The target was a nuclear transport factor 2 family protein from the Bacteroidota/Chlorobiota group.

Target sequence: MANPQWVLDLLKSVDDNDSDKFVSFLTDDCEFKFGNADAVKGNANVKAAVEGFFGSIKGLKHSNIETIISGDVVVTPGLVTYTRHNGTTLSVNFCNLFRMKGDKIQNYNIYIDISQLYA

Starting minibinder sequence: SAFAAFFARQIARSMTRREREEQVRDLEQVIERLEEDGSDGDDDDDEEDVRRKLRRVLAMFRSQR

Co-folded model of the target and the binder:
């Protein structure tokens, strides 16, 4: 199945460090879980969290995206390449799991191991 | 803000092998729930195809280490 445009737009907003665009895909009371970090609840709190993360790296780029849809659940495996402030890179596989509420993301879970990013 | 700094510190720390294994188990449980929902219906080849794709995703995630 081809990737829905909104999935591509969502991931591009992250690649562009555009926190306002990013949270526009989420419900007001969304829950966002990145790896083993505690879940972040609420659109404003998620915006603050992702802005903190963006500041810790030089940039990132998503690639190799697939989209699998089952009812209100959307699964997007892919590859993400982080660029550290010193210019070196780290590429890791990840999997997003979204539970939709209407056309917005209510639950956003990211399965990812970034243990080497800050090593 | 204090919240943003706290979240950044959580994701900045190295993930242990145990924590990574917990993520894998969580993803497995999600896949099982999706498969159980499908088995309760009388649905068809598309649902089975989705389940196969989800299992392939899990296998790829496990194999990155």
């Amino acid at each position: 199945m081809a990737n829905p445009q909104w999935v591509l737009d969502l991931l591009k907003s992250v690649d562009d460090n555009d926190s306002d665009k990013f949270v526009s895909f989420l419900t007001d009371d969304c829950e966002f879980k990145f790896g083993n970090a505690d879940a972040v609840k609420g659109n404003a709190n998620v915006k603050a969290a992702v802005e903190g993360f963006f500041g810790s790296i030089k940039g990132l780029k998503h690639s190799n995206i697939e989209t699998i849809i089952s009812g209100d659940v959307v699964v997007t495996p892919g590859l993400v390449t982080y660029t550290r402030h010193n210019g070196t890179t780290l590429s890791v596989n990840f999997c997003n799991l979204f539970r939709m509420k209407g056309d917005k993301i209510q639950n956003y879970n990211i399965y990812i191991d970034i243990s080497q990013l800050y090593a | 803000s204090a919240f943003a700094a706290f979240f950044a510190r959580q994701i900045a720390r190295s993930m242990t092998r145990r924590e990574r294994e917990e993520q894998v188990r969580d993803l497995e449980q999600v896949i099982e729930r999706l498969e159980e929902d499908g088995s309760d219906g009388d649905d068809d080849d598309d649902e089975e195809d989705v389940r196969r794709k989800l299992r392939r995703v899990l296998a790829m995630f496990r194999s990155q280490r």

All structures and changes in binding were predicted, not measured.

The first mutant, Glu19Leu/Arg20Lys, was made from the starting design, the initial reference. In the binder's second helix, Glu19 had formed a backbone hydrogen bond with target Asn36, and Arg20 a salt bridge with target Asp113. The mutant was predicted to bind less readily and was dropped. It could not be placed reliably, so contacts offered no explanation.

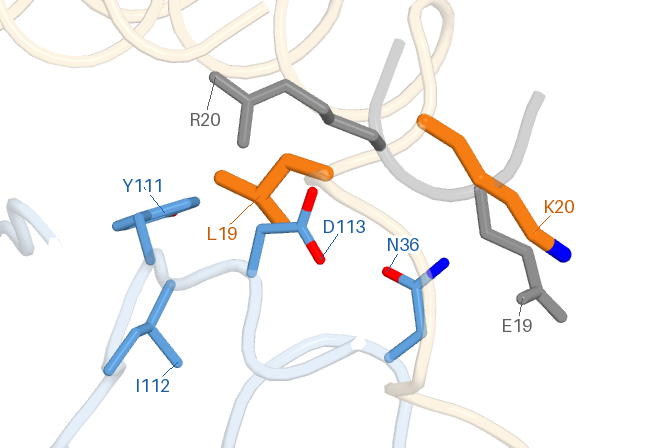
Glu19Leu/Arg20Lys laid onto the earlier pose near Asn36 and Asp113, with old side chains gray, new ones orange and target residues blue. These views use one predicted model apiece and draw its polar contacts as dashes; the text goes by what most predictions agree on, which may be fewer bonds.

Ala12Arg changed a first-helix residue that lay against target Tyr118. When it was introduced, the modelled complex was tighter, and this mutant became the reference. Arg12 kept the contact, and binder Met15 gained a backbone hydrogen bond to target Ser115. The longer side chain may have covered the aromatic ring better than a methyl group could.

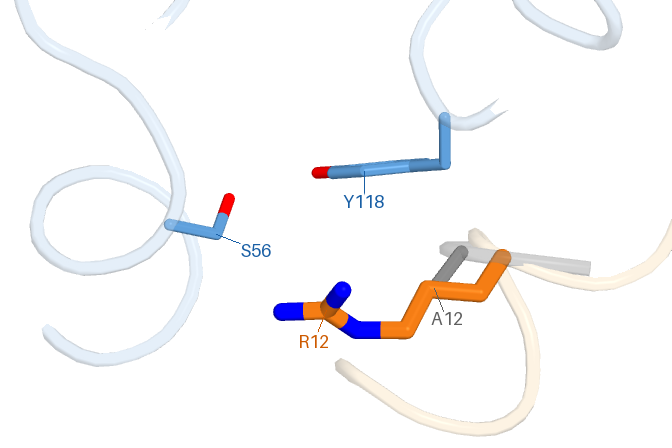
Ala12Arg beside target Ser56 and Tyr118.

In Ser1Ala/Phe7Leu/Arg20Lys, the replaced serine had grazed target Ala48, the phenylalanine had nestled among target Phe32, Phe34, Ala37, Val40 and Ala49, and the arginine had paired with Asp113. The predicted outcome was a loss, and the reference stood. Lys20 preserved the salt bridge, but Leu7 retained only Ala49, and binder Gln10 and Met15 lost hydrogen bonds. Leucine probably underfilled the hydrophobic site.

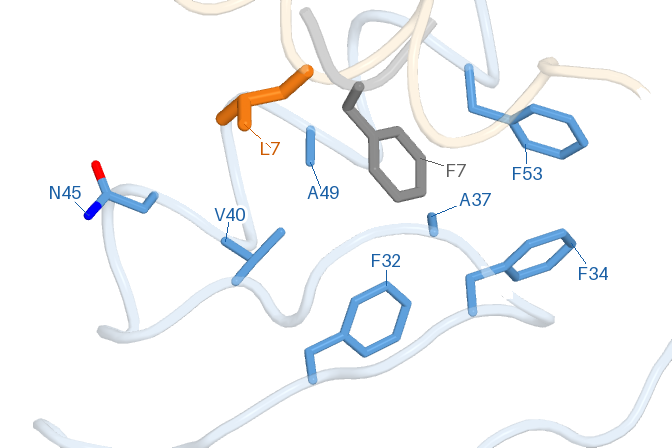
Phe7Leu among target Phe32, Phe34, Ala37, Val40 and Ala49.

Gln10His/Arg20Ile replaced a first-helix glutamine that hydrogen-bonded to the backbone and side chain of target Asp38, along with the partner of target Asp113. This mutant was expected to bind far less tightly than the reference and was discarded. No dependable pose emerged. Isoleucine cannot form a salt bridge, and histidine may not have reproduced the glutamine's bonds.

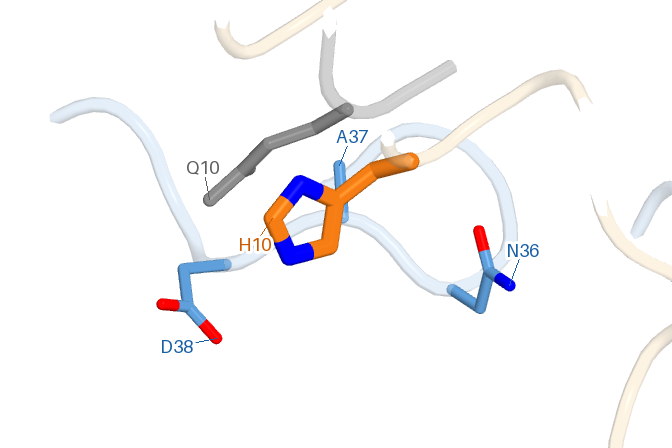
Gln10His near target Asn36, Ala37 and Asp38.

Gln23Met/Val30Glu altered the second helix, where Gln23 had touched target Gly35 and Tyr111 and bonded to the Ile112 backbone, and Val30 had met target Leu97. Predicted affinity increased, making this the new reference. Met23 lay against Tyr111 and Ile112, while Glu30 kept Leu97 and added a salt bridge to target Arg99. Either the nonpolar packing or the charge pair could have outweighed the lost hydrogen bond.

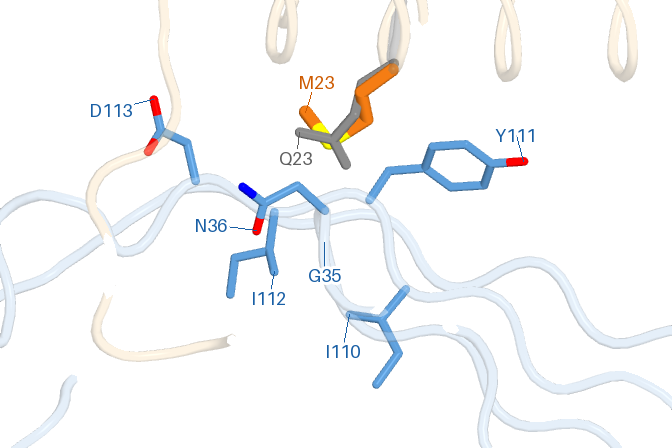
Gln23Met near target Gly35, Tyr111 and Ile112.

Glu19Asn/Asp46Glu changed the hydrogen-bond partner of target Asn36 and a third-helix residue with no persistent target contact. The binder was now predicted to bind much less readily and was not kept. Asn19 only brushed Asn36, and binder Phe7 exchanged target Phe32 and Phe34 for Phe53. The shorter side chain may have anchored the target loop poorly, letting the first helix shift.

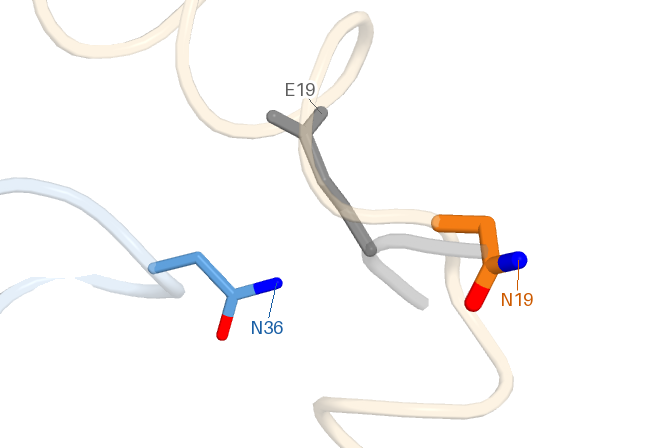
Glu19Asn beside target Asn36.

Arg13Glu/Leu27Val/Val57His affected a loop residue at the fringe of target Asn36, a second-helix residue against target Tyr111, and a third-helix residue against target Pro77 and Cys95. With these mutations the computed complex was far weaker, leaving the reference in place. The binding geometry was uncertain. A polar histidine in a nonpolar site and a shortened side chain at Tyr111 were both plausible causes.

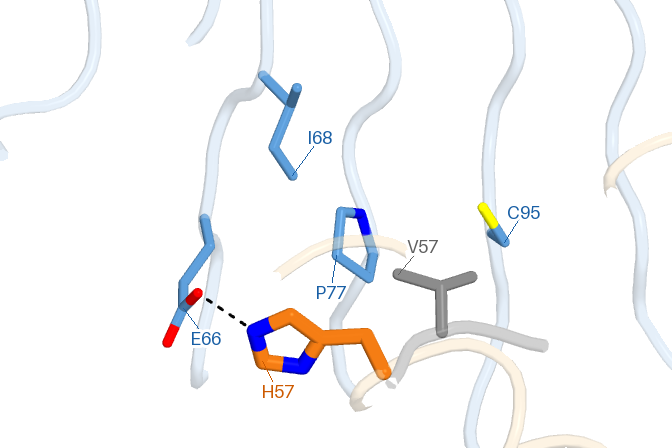
Val57His near target Glu66, Ile68, Pro77 and Cys95.

Phe7Leu/Ser14Asn combined a change in the site lined by target Phe32 and Phe34 with one at a loop serine that skimmed target Ser115. Predicted engagement of the target declined, and the mutant was set aside. Leu7 reached only Asn45 and Ala49, Asn14 remained peripheral, and binder Gln10 lost its bonds to Asp38. The resemblance to the earlier Leu7 mutant suggested that the aromatic ring helped seat the first helix.

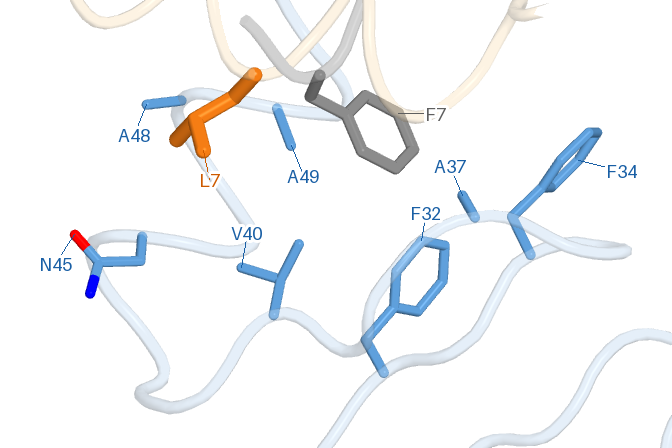
Phe7Leu among target Phe32, Phe34, Val40, Asn45 and Ala49.

Glu19Asn/Asp49Glu again replaced the glutamate bonded to target Asn36, now with a different third-helix residue lacking stable target contact. The mutant was expected to bind less tightly than the reference, which was retained. Asn19 made a backbone hydrogen bond with Asn36, yet binder Phe7 again lost target Phe32 and Phe34. That recurrence pointed to the shared mutation, although it was never tested alone.

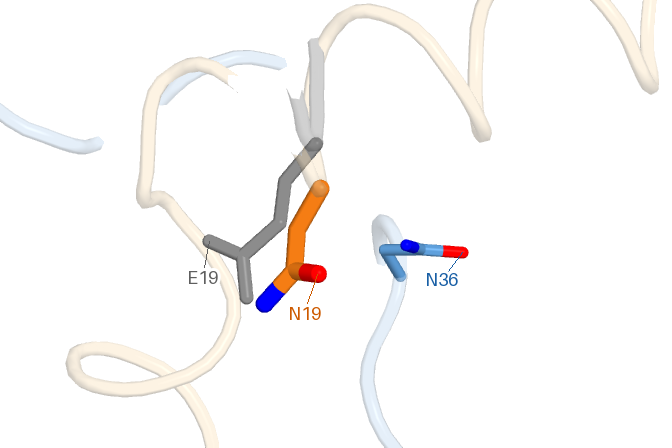
Glu19Asn next to target Asn36.

Phe6Trp/Arg13Glu/Ser14Asp changed binder residues that had only grazed target Asp38, Asn36 and Ser115, respectively. Computed affinity decreased, and the reference was unchanged. Asp14 settled against Ser115, but Trp6 and Glu13 made no lasting contact, and binder Phe7 lost target Phe32, Phe34 and Ala37. Added negative charge near target Asp38 and Asp113 may have been unfavorable, or the bulkier tryptophan may have displaced the helix.

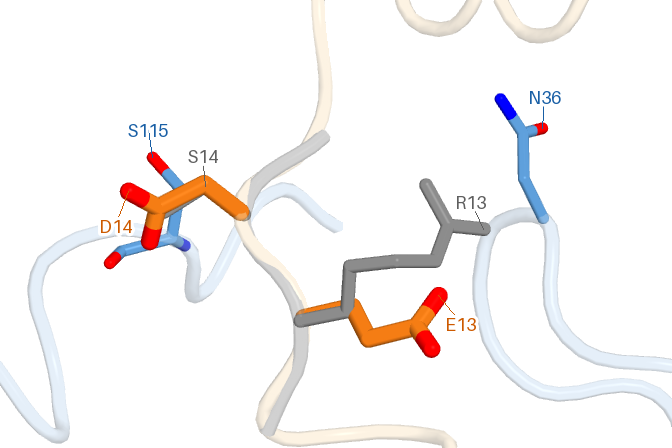
Ser14Asp and Arg13Glu near target Ser115 and Asn36.

Leu27Gln/Met60Ser replaced the leucine against target Tyr111 and a third-helix methionine against target Asn93. The binder was predicted to bind far less readily and was rejected. Gln27 still met Tyr111, and binder Asp26 gained a hydrogen bond to it, but Ser60 fell out of contact. The new bond apparently could not compensate for the loss of nonpolar side chains over the target's sheet.

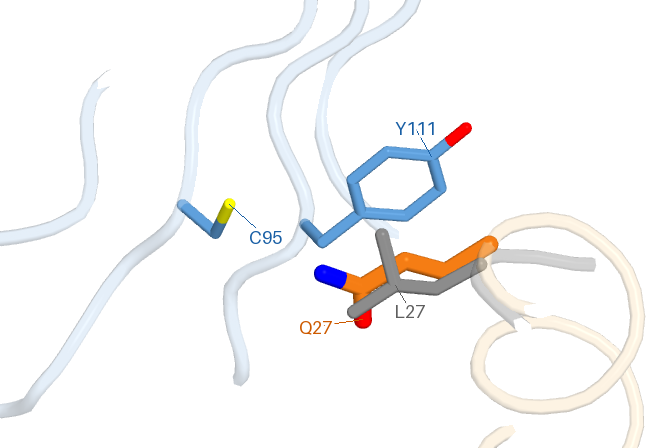
Leu27Gln near target Cys95 and Tyr111.

In Met15Phe/Lys53Ile, the loop methionine had contacted target Gly35, Asn36 and Asp113 and bonded through its backbone to Ser115, while the third-helix lysine had rested on target Ile68. The modelled complex was much weaker, and neither mutation was kept. Phe15 held the same neighbors but lost the Ser115 bond. Ile53 moved to Pro77, and binder Leu54 and Val57 lost Ile68 and Pro77, respectively, suggesting that the third helix had slipped.

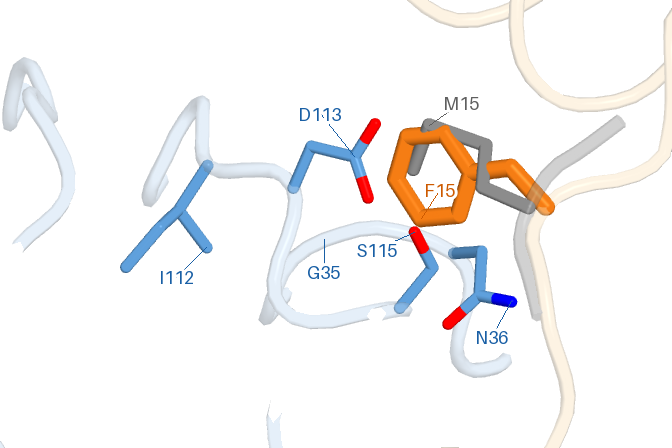
Met15Phe among target Gly35, Asn36, Asp113 and Ser115.

Glu19Arg/Leu54Val reversed the charge beside target Asn36 and shortened a third-helix leucine that touched target Ile68 and Val75. The predicted outcome was a large loss, so the reference remained. No trustworthy placement was obtained. Arginine may have disturbed the Asn36 contact, while valine, which is smaller and less suited to helices, may have left a gap.

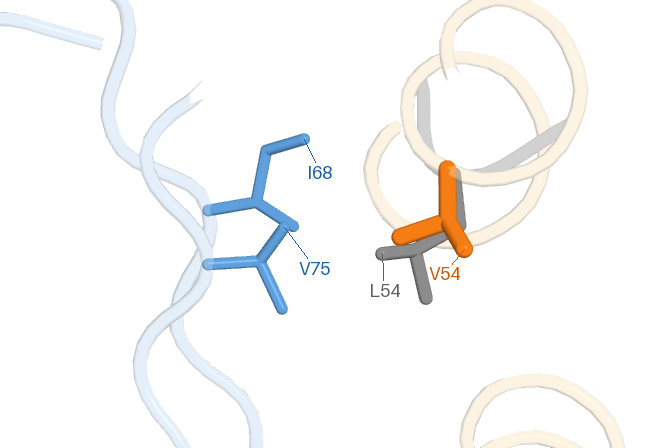
Leu54Val beside target Ile68 and Val75.

Gln10Lys/Met15Tyr altered the binder's hydrogen-bond partners for target Asp38 and Ser115. This mutant was expected to bind less tightly than the reference and was not pursued. Lys10 made only glancing contact with Asp38, despite their opposite charges. Tyr15 bonded to the backbone of target Asn36 and Ile112 but lost Ser115. The original hydrogen-bond geometry seemed more valuable than these replacements.

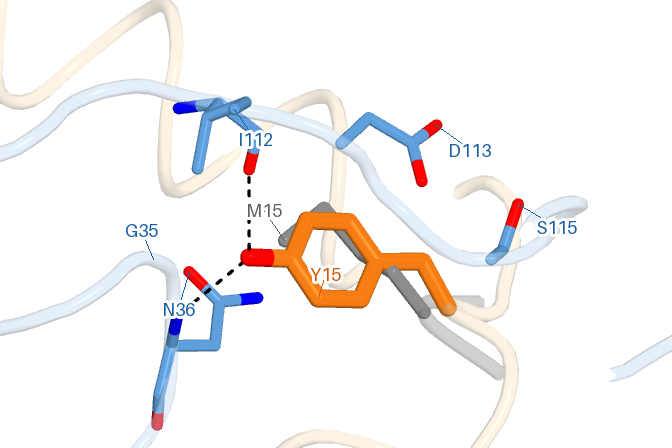
Met15Tyr among target Asn36, Ile112, Asp113 and Ser115.

Lys53Ile was next tested alone, replacing the lysine on target Ile68. Predicted affinity decreased, and lysine was retained. Ile53 contacted Val75 and Pro77 instead, while binder Leu54 traded Ile68 for Leu97 and Val57 lost Pro77. The branched side chain appeared to disrupt its neighbors' fit. Because the loss was smaller than with Met15Phe/Lys53Ile, Phe15 had probably added a cost of its own.

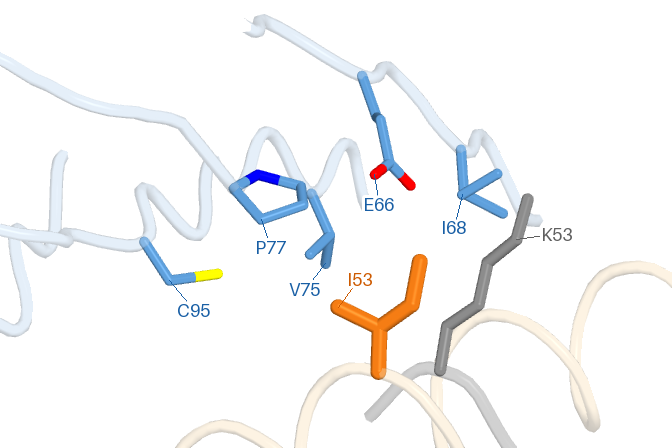
Lys53Ile near target Ile68, Val75 and Pro77, with the old binder laid onto the new pose.

Arg20Lys/Leu34Ile/Val57Ile made conservative changes at the residue paired with target Asp113, the second-helix residue on target Val73, and the third-helix residue on target Pro77 and Cys95. The binder was now predicted to bind more readily and became the reference. All these contacts persisted, with Lys20 also lying closely against Asp113. The isoleucines may have filled their nonpolar sites better, though contacts alone did not establish this.

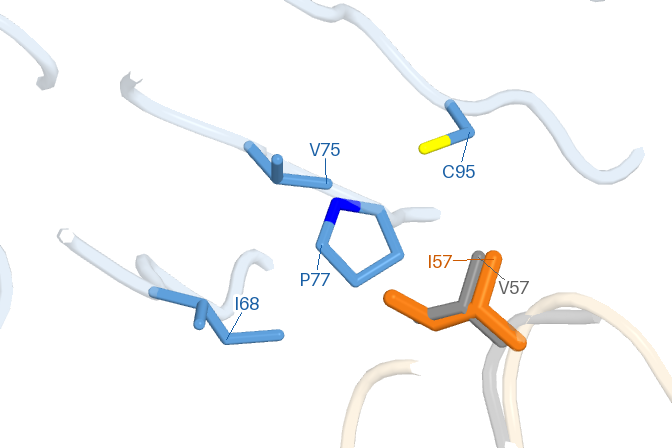
Val57Ile among target Ile68, Val75, Pro77 and Cys95.

Phe3Pro/Ala8Leu changed the first helix, where Phe3 had touched target Val40 and Asn45 and Ala8 had made no consistent contact. With both introduced, the computed complex was tighter, and they were carried forward. Pro3 kept Asn45, Leu8 reached target Gly52 and Phe53, and binder Ala4 gained Ala49. Leucine likely covered unused nonpolar surface, while proline is often tolerated at a helix start; their contributions were not separated.

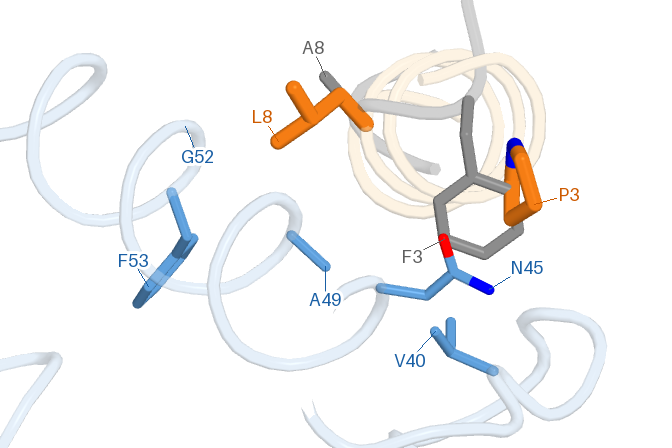
Phe3Pro and Ala8Leu near target Val40, Asn45, Gly52 and Phe53.

Lys20Arg restored the original residue at the salt bridge with target Asp113. Predicted engagement was essentially unchanged, and lysine stayed. Arg20 maintained the bridge, while binder Met15 regained Gly35 and Gln64 lost its hydrogen bond to Asn93. Either positive side chain seemed sufficient, implying that the earlier gain with Arg20Lys/Leu34Ile/Val57Ile came from one or both isoleucines.

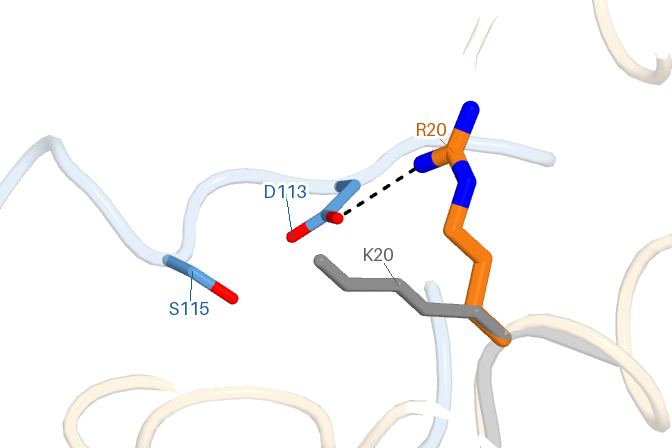
Lys20Arg near target Asp113 and Ser115.

Asp46Glu alone lengthened a third-helix residue that had no stable target contact. This mutant was expected to bind about as tightly as the reference and was not adopted. Glu46 also stayed clear of the target. Its neutrality here suggested that Asn19 had driven the loss with Glu19Asn/Asp46Glu.

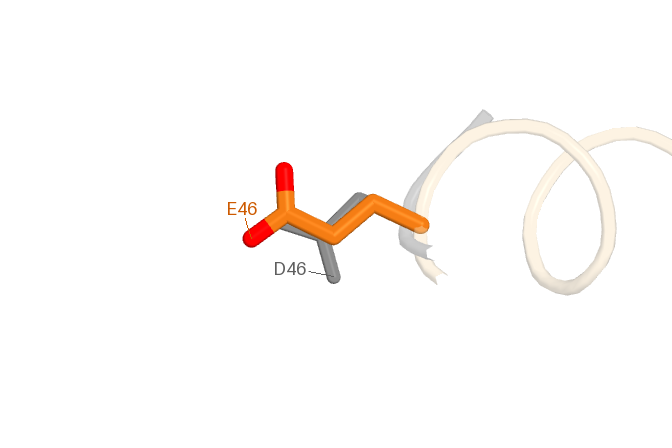
Asp46Glu, with no target residue close enough to be drawn.

The best design carried Phe3Pro/Ala8Leu/Ala12Arg/Arg20Lys/Gln23Met/Val30Glu/Leu34Ile/Val57Ile. It had a confidently modelled interface and was predicted to bind far better than the starting design.

Final sequence: SAPAAFFLRQIRRSMTRREKEEMVRDLEQEIERIEEDGSDGDDDDDEEDVRRKLRRILAMFRSQR

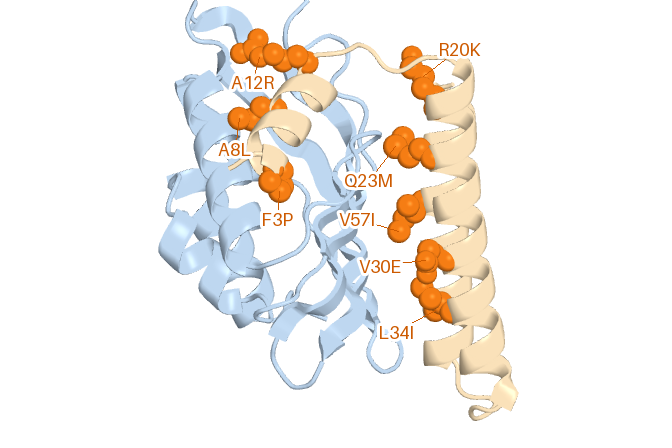
The final complex, with the target pale blue, the binder pale orange and side chains that differ from the start as orange spheres.

Overall, the predictions favored nonpolar packing across all three binder helices. The first helix did best with aromatic Phe7 against target Phe32 and Phe34, Leu8 beside Ile11 against target Phe53, and a long arginine at position 12 against Tyr118. Over the target's sheet, the favored residues were Met23 and Leu27 at Tyr111, Ile34 at Val73, Leu54 at Ile68 and Val75, Ile57 at Pro77 and Cys95, and Met60 at Asn93.

The favored polar pairings were binder Gln10 with target Asp38, the Met15 backbone with Ser115, Glu19 with Asn36, lysine or arginine at position 20 with Asp113, and Glu30 with Arg99. The predictions argued against leucine at binder position 7, aromatic rings at 15, replacement of Gln10 or Glu19, isoleucine at 53, and smaller or polar residues at 27, 54, 57 and 60, although most of these preferences were inferred from combined mutations.